# Editing a nanobody against a response regulator receiver protein

The target is a response regulator receiver protein from Desulfovibrionaceae.

Target sequence: MPRFLVVDDSSSARRFLQGILTPLGECDMAASGMEAVLSVARAMEDGWRYDAIFMDIMMPEVDGLTACRKIREMEAAAGLDFCDISRIVVISCLSDSGHVLDAQFESGADVYLTKPVEVGAVQEVLRNLGLSGEQLIGMDGEEF

Starting nanobody, numbered sequentially: EVQLVESGGGLVQAGGSLRLSCVASGIGANLYSVAWYRQPPGNERDWVATIVGSITVYADSVKGRFTVSRDNAKNTLYLQMNSLEPEDTATYYCWDHDRDIWGQGTLVTVSS

Computed backbone of the complex, before any changes:
């Protein structure tokens, strides 16, 4: 069963993603970049990892890009390879364009989404990461 | 009730070293998931370093110069600060994540 971490300083944003993710697996919450780093460190110390982390960029103190970079540093120090690290989905608004580019080149994020976050976009990301439990079936019984 | 007390701050010249301590006291006190923060004069509090179990993470500004460690037998968290710079001048706080409690801080002043 997948394990998810949702990181956003907005409680409504966290609850929105929780509603999408909870049917698919366990979902933990972090209200800041520091809480995200702590949650990942605790998971690693306990011998497990989050399958996907949904990380908002704009947060006070430790922003989402810094949190991503620190998570990747912890994973590298532990000797984890690509198959064993968490997938990180960075979430940004259009005014954060420069930060999205930084996430692509410096932070180690895997995917990015723009606000407002839509259910269908989240579901497609999960499907592409292999974390969806659903199978698409057409009206005539064809799989997709 | 668990309390955190920082100590070891003081005045040091640039290039010098200091070791800070954070002692947890009270019934049931332990230090598992703990961070160091600092607040420079007139500025907001900045994250410095985190330790969770055996895993350590550092802010970029201190990586390679500061080392966090823990002595479980003494319920004490340490911050070894080397190659200190004037920009390191701040009140240093420890924070226990599990209990959401802060120490009262210890002042470090680095003179040029």
């Amino acid at each position: 069963m997948p394990r998810f971490l949702v990181v956003d300083d907005s409680s409504s944003a966290r609850r929105f993603l929780q509603g999408i993710l909870t049917p698919l697996g366990e979902c933990d919450m972090a209200a800041s970049g520091m809480e995200a780093v702590l949650s990942v460190a605790r998971a690693m110390e306990d011998g497990w990892r989050y399958d996907a982390i949904f990380m908002d960029i704009m947060m006070p103190e430790v922003d989402g890009l810094t949190a991503c970079r620190k998570i990747r540093e912890m994973e590298a120090a532990a000797g984890l390879d690509f198959c064993d690290i968490s997938r990180i989905v960075v979430i940004s608004c259009l005014s954060d364009s420069g930060h999205v580019l930084d996430a692509q080149f410096e932070s180690g994020a895997d995917v990015y989404l723009t606000k407002p976050v839509e259910v269908g976009a989240v579901q497609e990301v999960l499907r592409n990461l292999g974390l969806s439990g659903e199978q698409l079936i057409g009206m005539d019984g064809e799989e997709f | 009730e668990v309390q955190l007390v920082e100590s070891g701050g003081g005045l040091v010249q640039a290039g010098g070293s200091l070791r800070l301590s954070c002692v947890a006291s009270g019934i049931g006190a332990n230090l598992y998931s703990v961070a160091w923060y600092r607040q420079p004069p007139g500025n907001e509090r900045d994250w410095v370093a985190t330790i969770v179990g055996s895993i350590t993470v550092y802010a970029d500004s201190v990586k390679g110069r500061f080392t966090v460690s823990r002595d479980n037998a003494k319920n004490t968290l340490y911050l070894q600060m080397n190659s200190l710079e004037p920009e390191d001048t701040a009140t240093y706080y420890c924070w226990d994540h599990d209990r959401d409690i802060w120490g009262q801080g210890t002042l470090v002043t680095v003179s040029s």

Every structure and binding effect here comes from prediction, not measurement.

## Round 1: V52L

The binder's Val52, in CDR2, packs against the target's Ala41 and Arg42. The V52L variant is predicted to lose affinity, so the starting design remains the baseline. No reliable binding pose emerges, perhaps because the longer leucine cannot fit so close to the target helix.

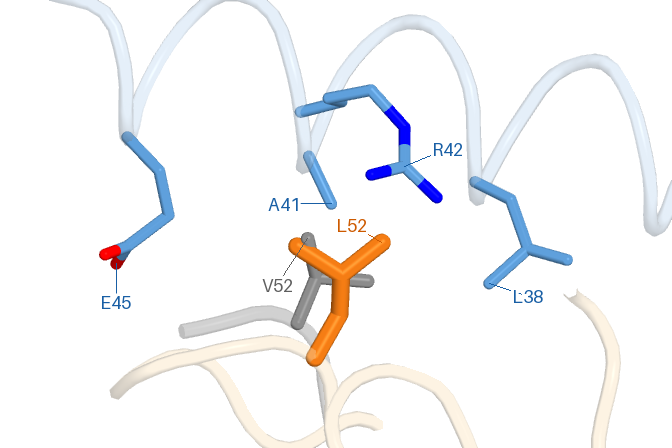
V52L near target Leu38, Ala41, Arg42 and Glu45, with the old side chain gray, the new one orange and target residues blue. Here and below, any dashes link polar atoms that lie close in one sampled model; a bond that most other predictions lack is treated as absent in the text.

## Round 2: Y32R, T50V, S54K

In CDR1, Tyr32 rests on target Arg42. In CDR2, Thr50 touches target Leu38, and Ser54 hydrogen-bonds to target Glu45 through both side chain and backbone. The predicted verdict is an improved binder, which becomes the baseline.

Arg32 still lies against Arg42, despite their like charges, and adds a salt bridge to target Asp46. Val50 covers target Met34 as well as Leu38, while Lys54 keeps only the backbone bond. Better charge pairing and a more hydrophobic contact could both help, but this round cannot separate them.

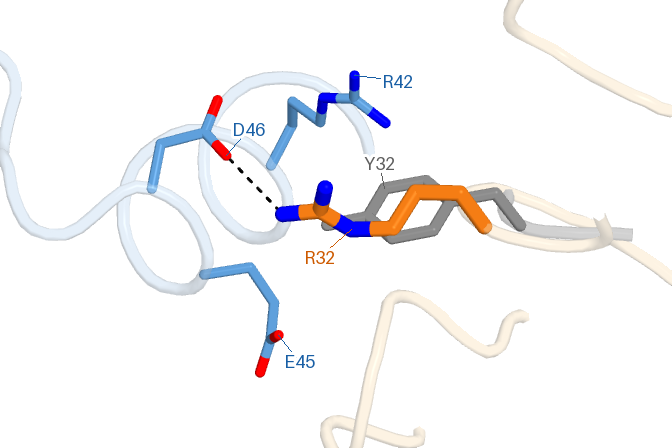
Y32R beside target Arg42, Glu45 and Asp46.

## Round 3: V34L

The binder's Val34, in CDR1, makes no lasting contact with the target. The variant is predicted to outperform the baseline and replaces it.

Leu34 makes no steady contact either. However, binder Arg32 gains a hydrogen bond to the backbone of target Arg42, and binder His97 also bonds to that arginine. The benefit is probably indirect, with leucine adjusting how the loops sit.

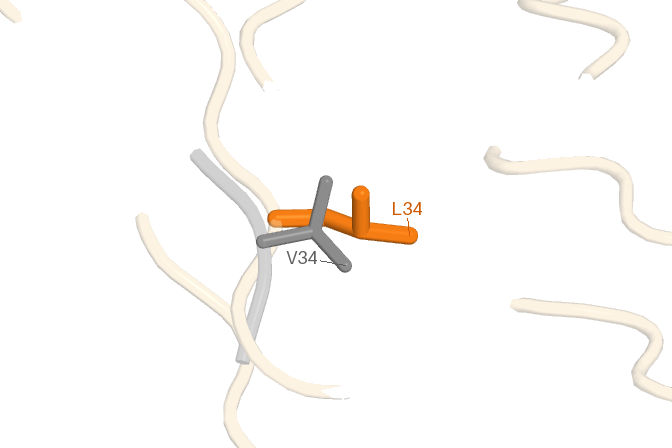
V34L, with no target residue close enough to draw.

## Round 4: V57E

Val57, in CDR2, packs against target Val37, Lys70 and Met74. The V57E variant loses predicted affinity and is dropped.

Glu57 forms a salt bridge with Lys70, but it gives up Val37 and sits near the target's negative Glu73. The new ion pair apparently cannot pay for that repulsion and the lost hydrophobic packing.

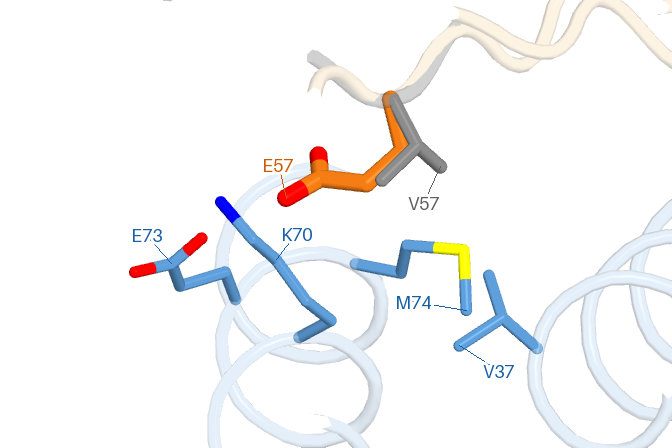
V57E among target Val37, Lys70, Glu73 and Met74.

## Round 5: G53R

Gly53, in CDR2, only grazes target Glu45. The modelled verdict is an impaired binder, and the baseline stays.

Arg53 lies along Glu45, bonds to its backbone and pairs with target Asp46. Meanwhile, binder Arg32 loses its hold on both Asp46 and target Arg42. The two binder arginines seem to compete for one acidic patch, so the new contacts come at the cost of existing ones.

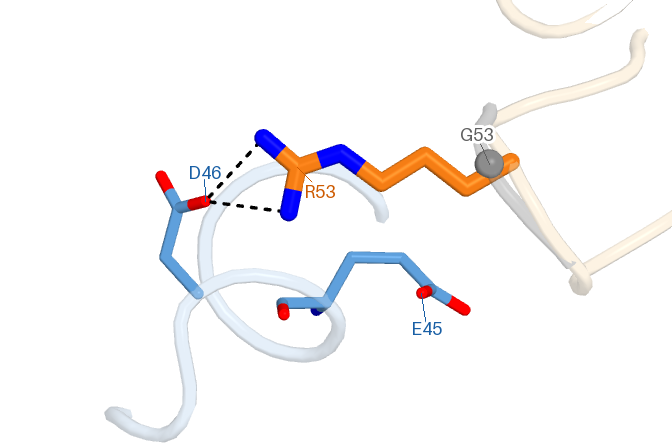
G53R beside target Glu45 and Asp46.

## Round 6: V50I

The binder's Val50 sits on target Met34 and Leu38. The variant is expected to perform on par with the baseline and is not adopted. Ile50 touches the same residues, suggesting that this hydrophobic patch has room for an extra carbon but does not reward it.

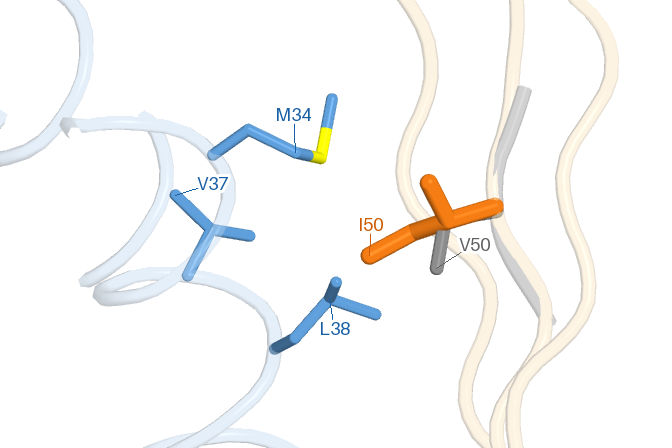
V50I near target Met34, Val37 and Leu38.

## Round 7: V50T, K54S, V57T

These CDR2 edits replace Val50, on target Met34 and Leu38; Lys54, whose backbone bonds to target Glu45; and Val57, on target Val37, Lys70 and Met74. Predicted affinity falls sharply, and the edits are discarded.

The model finds no convincing pose to inspect. Threonine resembles valine in shape, but placing hydroxyls against hydrophobic patches may be costly. No single edit can be blamed.

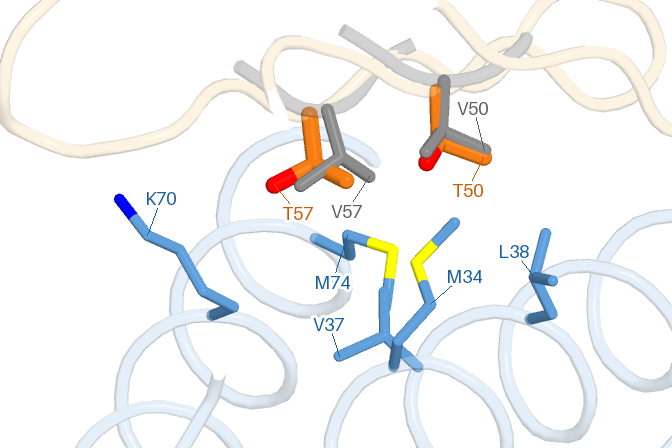
V57T and V50T with target Met34, Val37, Leu38, Lys70 and Met74.

## Round 8: S33G, K54N, V57T

Ser33, in CDR1, brushes target Leu38 and Arg42, while binder Lys54 and Val57 sit as described in round 7. The computed verdict is a severely impaired binder, again without a trustworthy pose, so the baseline stands.

V57T is common to both rounds, which makes it a suspect. Both also replace Lys54, though, and glycine could loosen CDR1.

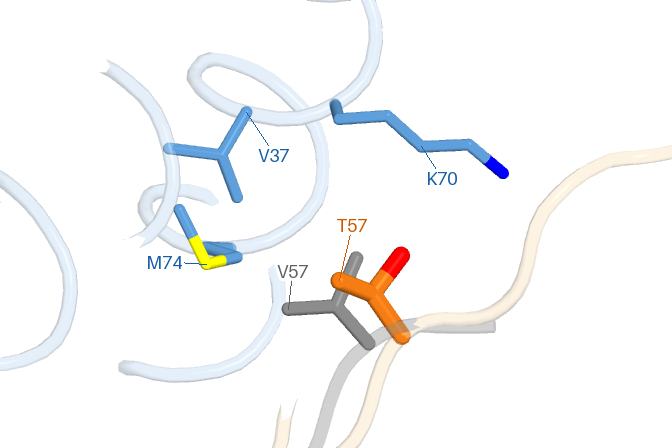
V57T near target Val37, Lys70 and Met74.

## Round 9: W95F

Trp95, in CDR3, packs against target Leu38. The variant is predicted to perform far better than the baseline and takes its place.

Phe95 has no steady target contact. Binder Ser33 gains a hydrogen bond to target Arg42 while binder His97 loses one, and binder Val50 comes off Leu38. These changes do not explain so large a gain, although the smaller ring may let the nanobody settle more comfortably.

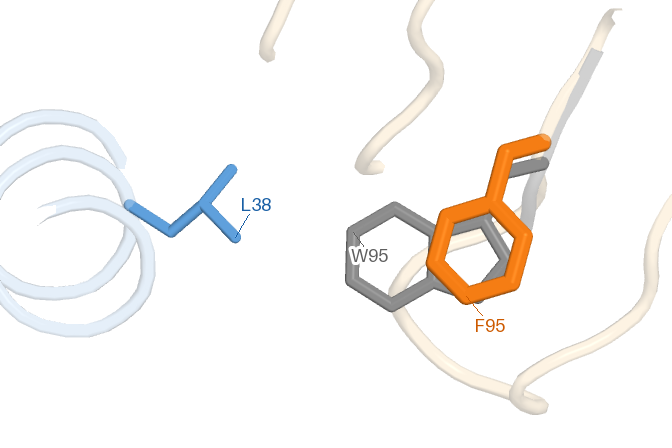
W95F near target Leu38.

## Round 10: R32S, V57I, D98K

The binder's Arg32 now packs and hydrogen-bonds with target Arg42 and forms salt bridges to target Glu45 and Asp46. Val57 occupies its usual patch, and Asp98, in CDR3, pairs with Arg42. The variant is predicted to lose affinity and is set aside.

Ile57 preserves valine's contacts, but Ser32 loses touch with the target and Lys98 hardly reaches Arg42, whose charge it now shares. The missing salt bridges are a plausible cause, though no edit is isolated.

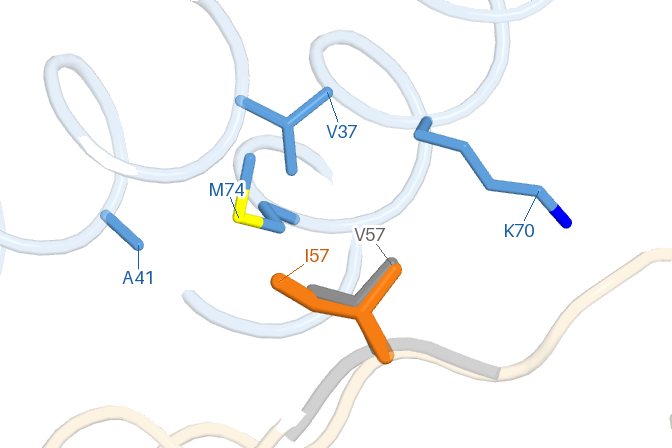
V57I among target Val37, Ala41, Lys70 and Met74.

## Round 11: S33D, V57L, H97Y

The binder's Ser33 hydrogen-bonds to target Arg42, Val57 contacts target Val37, Lys70 and Met74, and His97, in CDR3, leans on target Leu38. The predicted verdict is a weaker binder, so nothing carries forward.

Leu57 and Tyr97 keep their predecessors' partners. Asp33 forms a salt bridge with Arg42, but binder Arg32 lets go of Arg42 and target Glu45. As in round 5, a new ion pair may be disrupting a better arrangement, though the other edits could contribute.

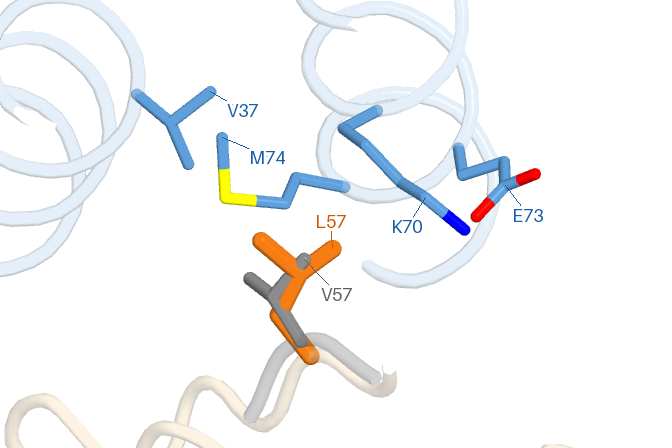
V57L near target Val37, Lys70, Glu73 and Met74.

## Round 12: Y58V

Tyr58, in CDR2, hydrogen-bonds through its backbone to target Lys70. The variant is modelled as roughly level with the baseline, which is retained. Val58 makes the same bond, although binder Val57 slips off target Val37. A backbone contact needs no particular side chain, which probably explains the tolerance.

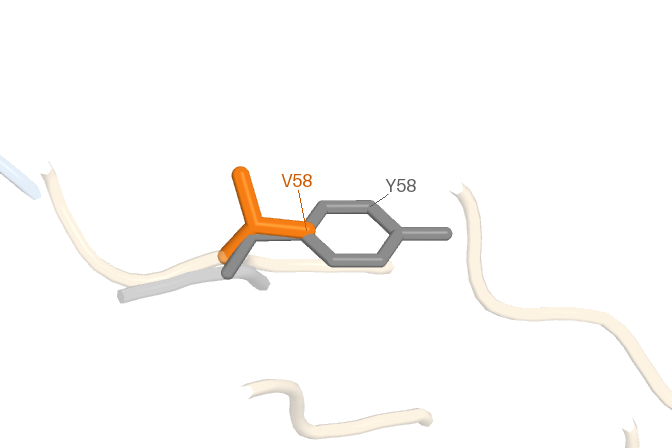
Y58V, with no target residue near enough to show.

## Round 13: R32L

This edit replaces only binder Arg32, the partner of target Arg42, Glu45 and Asp46. The R32L variant loses predicted affinity and is not kept.

Leu32 makes no lasting contact. Together with Ser32 in round 10, this suggests that the position needs arginine's reach and positive charge to engage the acidic patch.

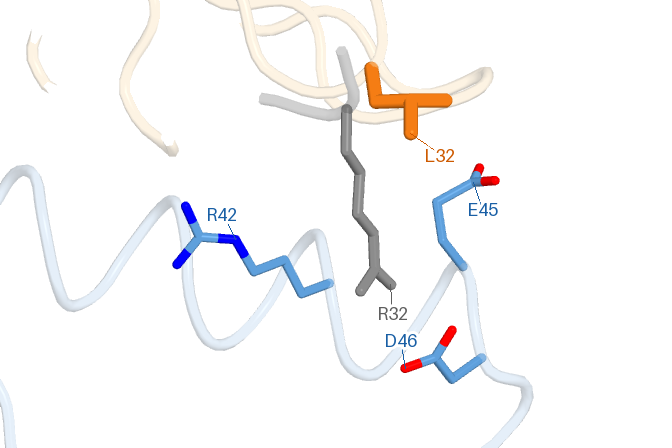
R32L beside target Arg42, Glu45 and Asp46.

## Round 14: I55R

Ile55, in CDR2, nestles among target Ala41, Met44, Glu45 and Met74. The computed verdict is a much poorer binder, and the baseline is unchanged.

No dependable pose is found. Despite the nearby glutamate, this pocket is largely hydrophobic, and a long, charged side chain probably cannot be buried there.

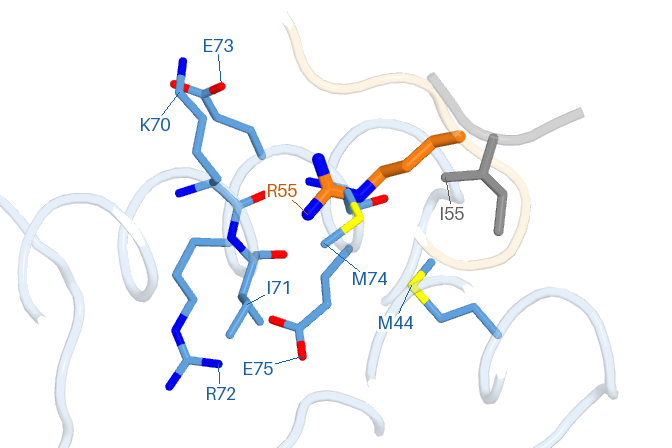
I55R, overlaid on the baseline's pose, near target Met44, Lys70, Glu73 and Met74.

## Round 15: H97Y

The binder's His97 packs against target Leu38. The variant is predicted to perform about as well as the baseline and is not adopted.

Tyr97 keeps Leu38 and also reaches target Met34, without evident benefit. Its neutrality here suggests that round 11's loss came from S33D, V57L or the edits acting together.

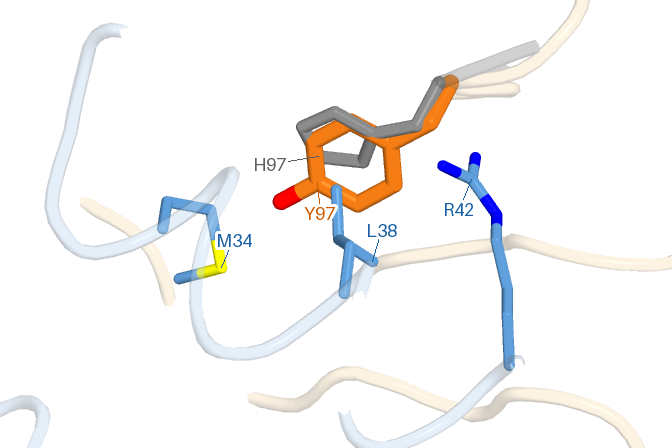
H97Y near target Met34, Leu38 and Arg42.

## The best design and what the target wants

The best design comes from round 9 and carries Y32R, V34L, T50V, S54K and W95F. It has a confidently modelled interface and is predicted to bind far better than the starting nanobody.

Final sequence: EVQLVESGGGLVQAGGSLRLSCVASGIGANLRSLAWYRQPPGNERDWVAVIVGKITVYADSVKGRFTVSRDNAKNTLYLQMNSLEPEDTATYYCFDHDRDIWGQGTLVTVSS

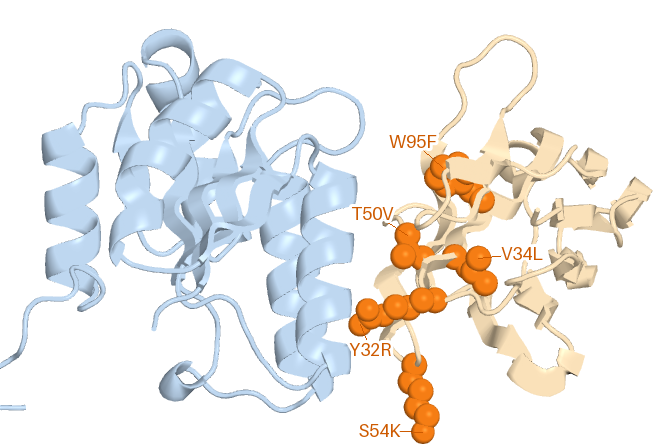
The final complex, with the target pale blue, the binder pale orange and side chains that differ from the start as orange spheres.

The predictions favor compact hydrophobic binder residues against the target's helices: Val52 on Ala41 and Arg42, Ile55 between Met44 and Met74, Val57 on Val37 and Met74, and valine or isoleucine at binder position 50 on Met34. Away from steady contact, they prefer Leu34 and especially Phe95 in the binder, while its positions 58 and 97 tolerate the substitutions tried.

Among polar contacts, they favor binder Arg32 spanning target Arg42, Glu45 and Asp46, with binder Ser33 and Asp98 also holding Arg42. The framework contributes too, though it was never edited: Trp47 packs on target Met34, Val62 and Lys70, while Asp60 and Lys63 pair with target Arg69, Lys70 and Glu73.

The predictions argue against extra bulk at binder position 52, charge at 55 or 57, and new salt bridges that displace Arg32.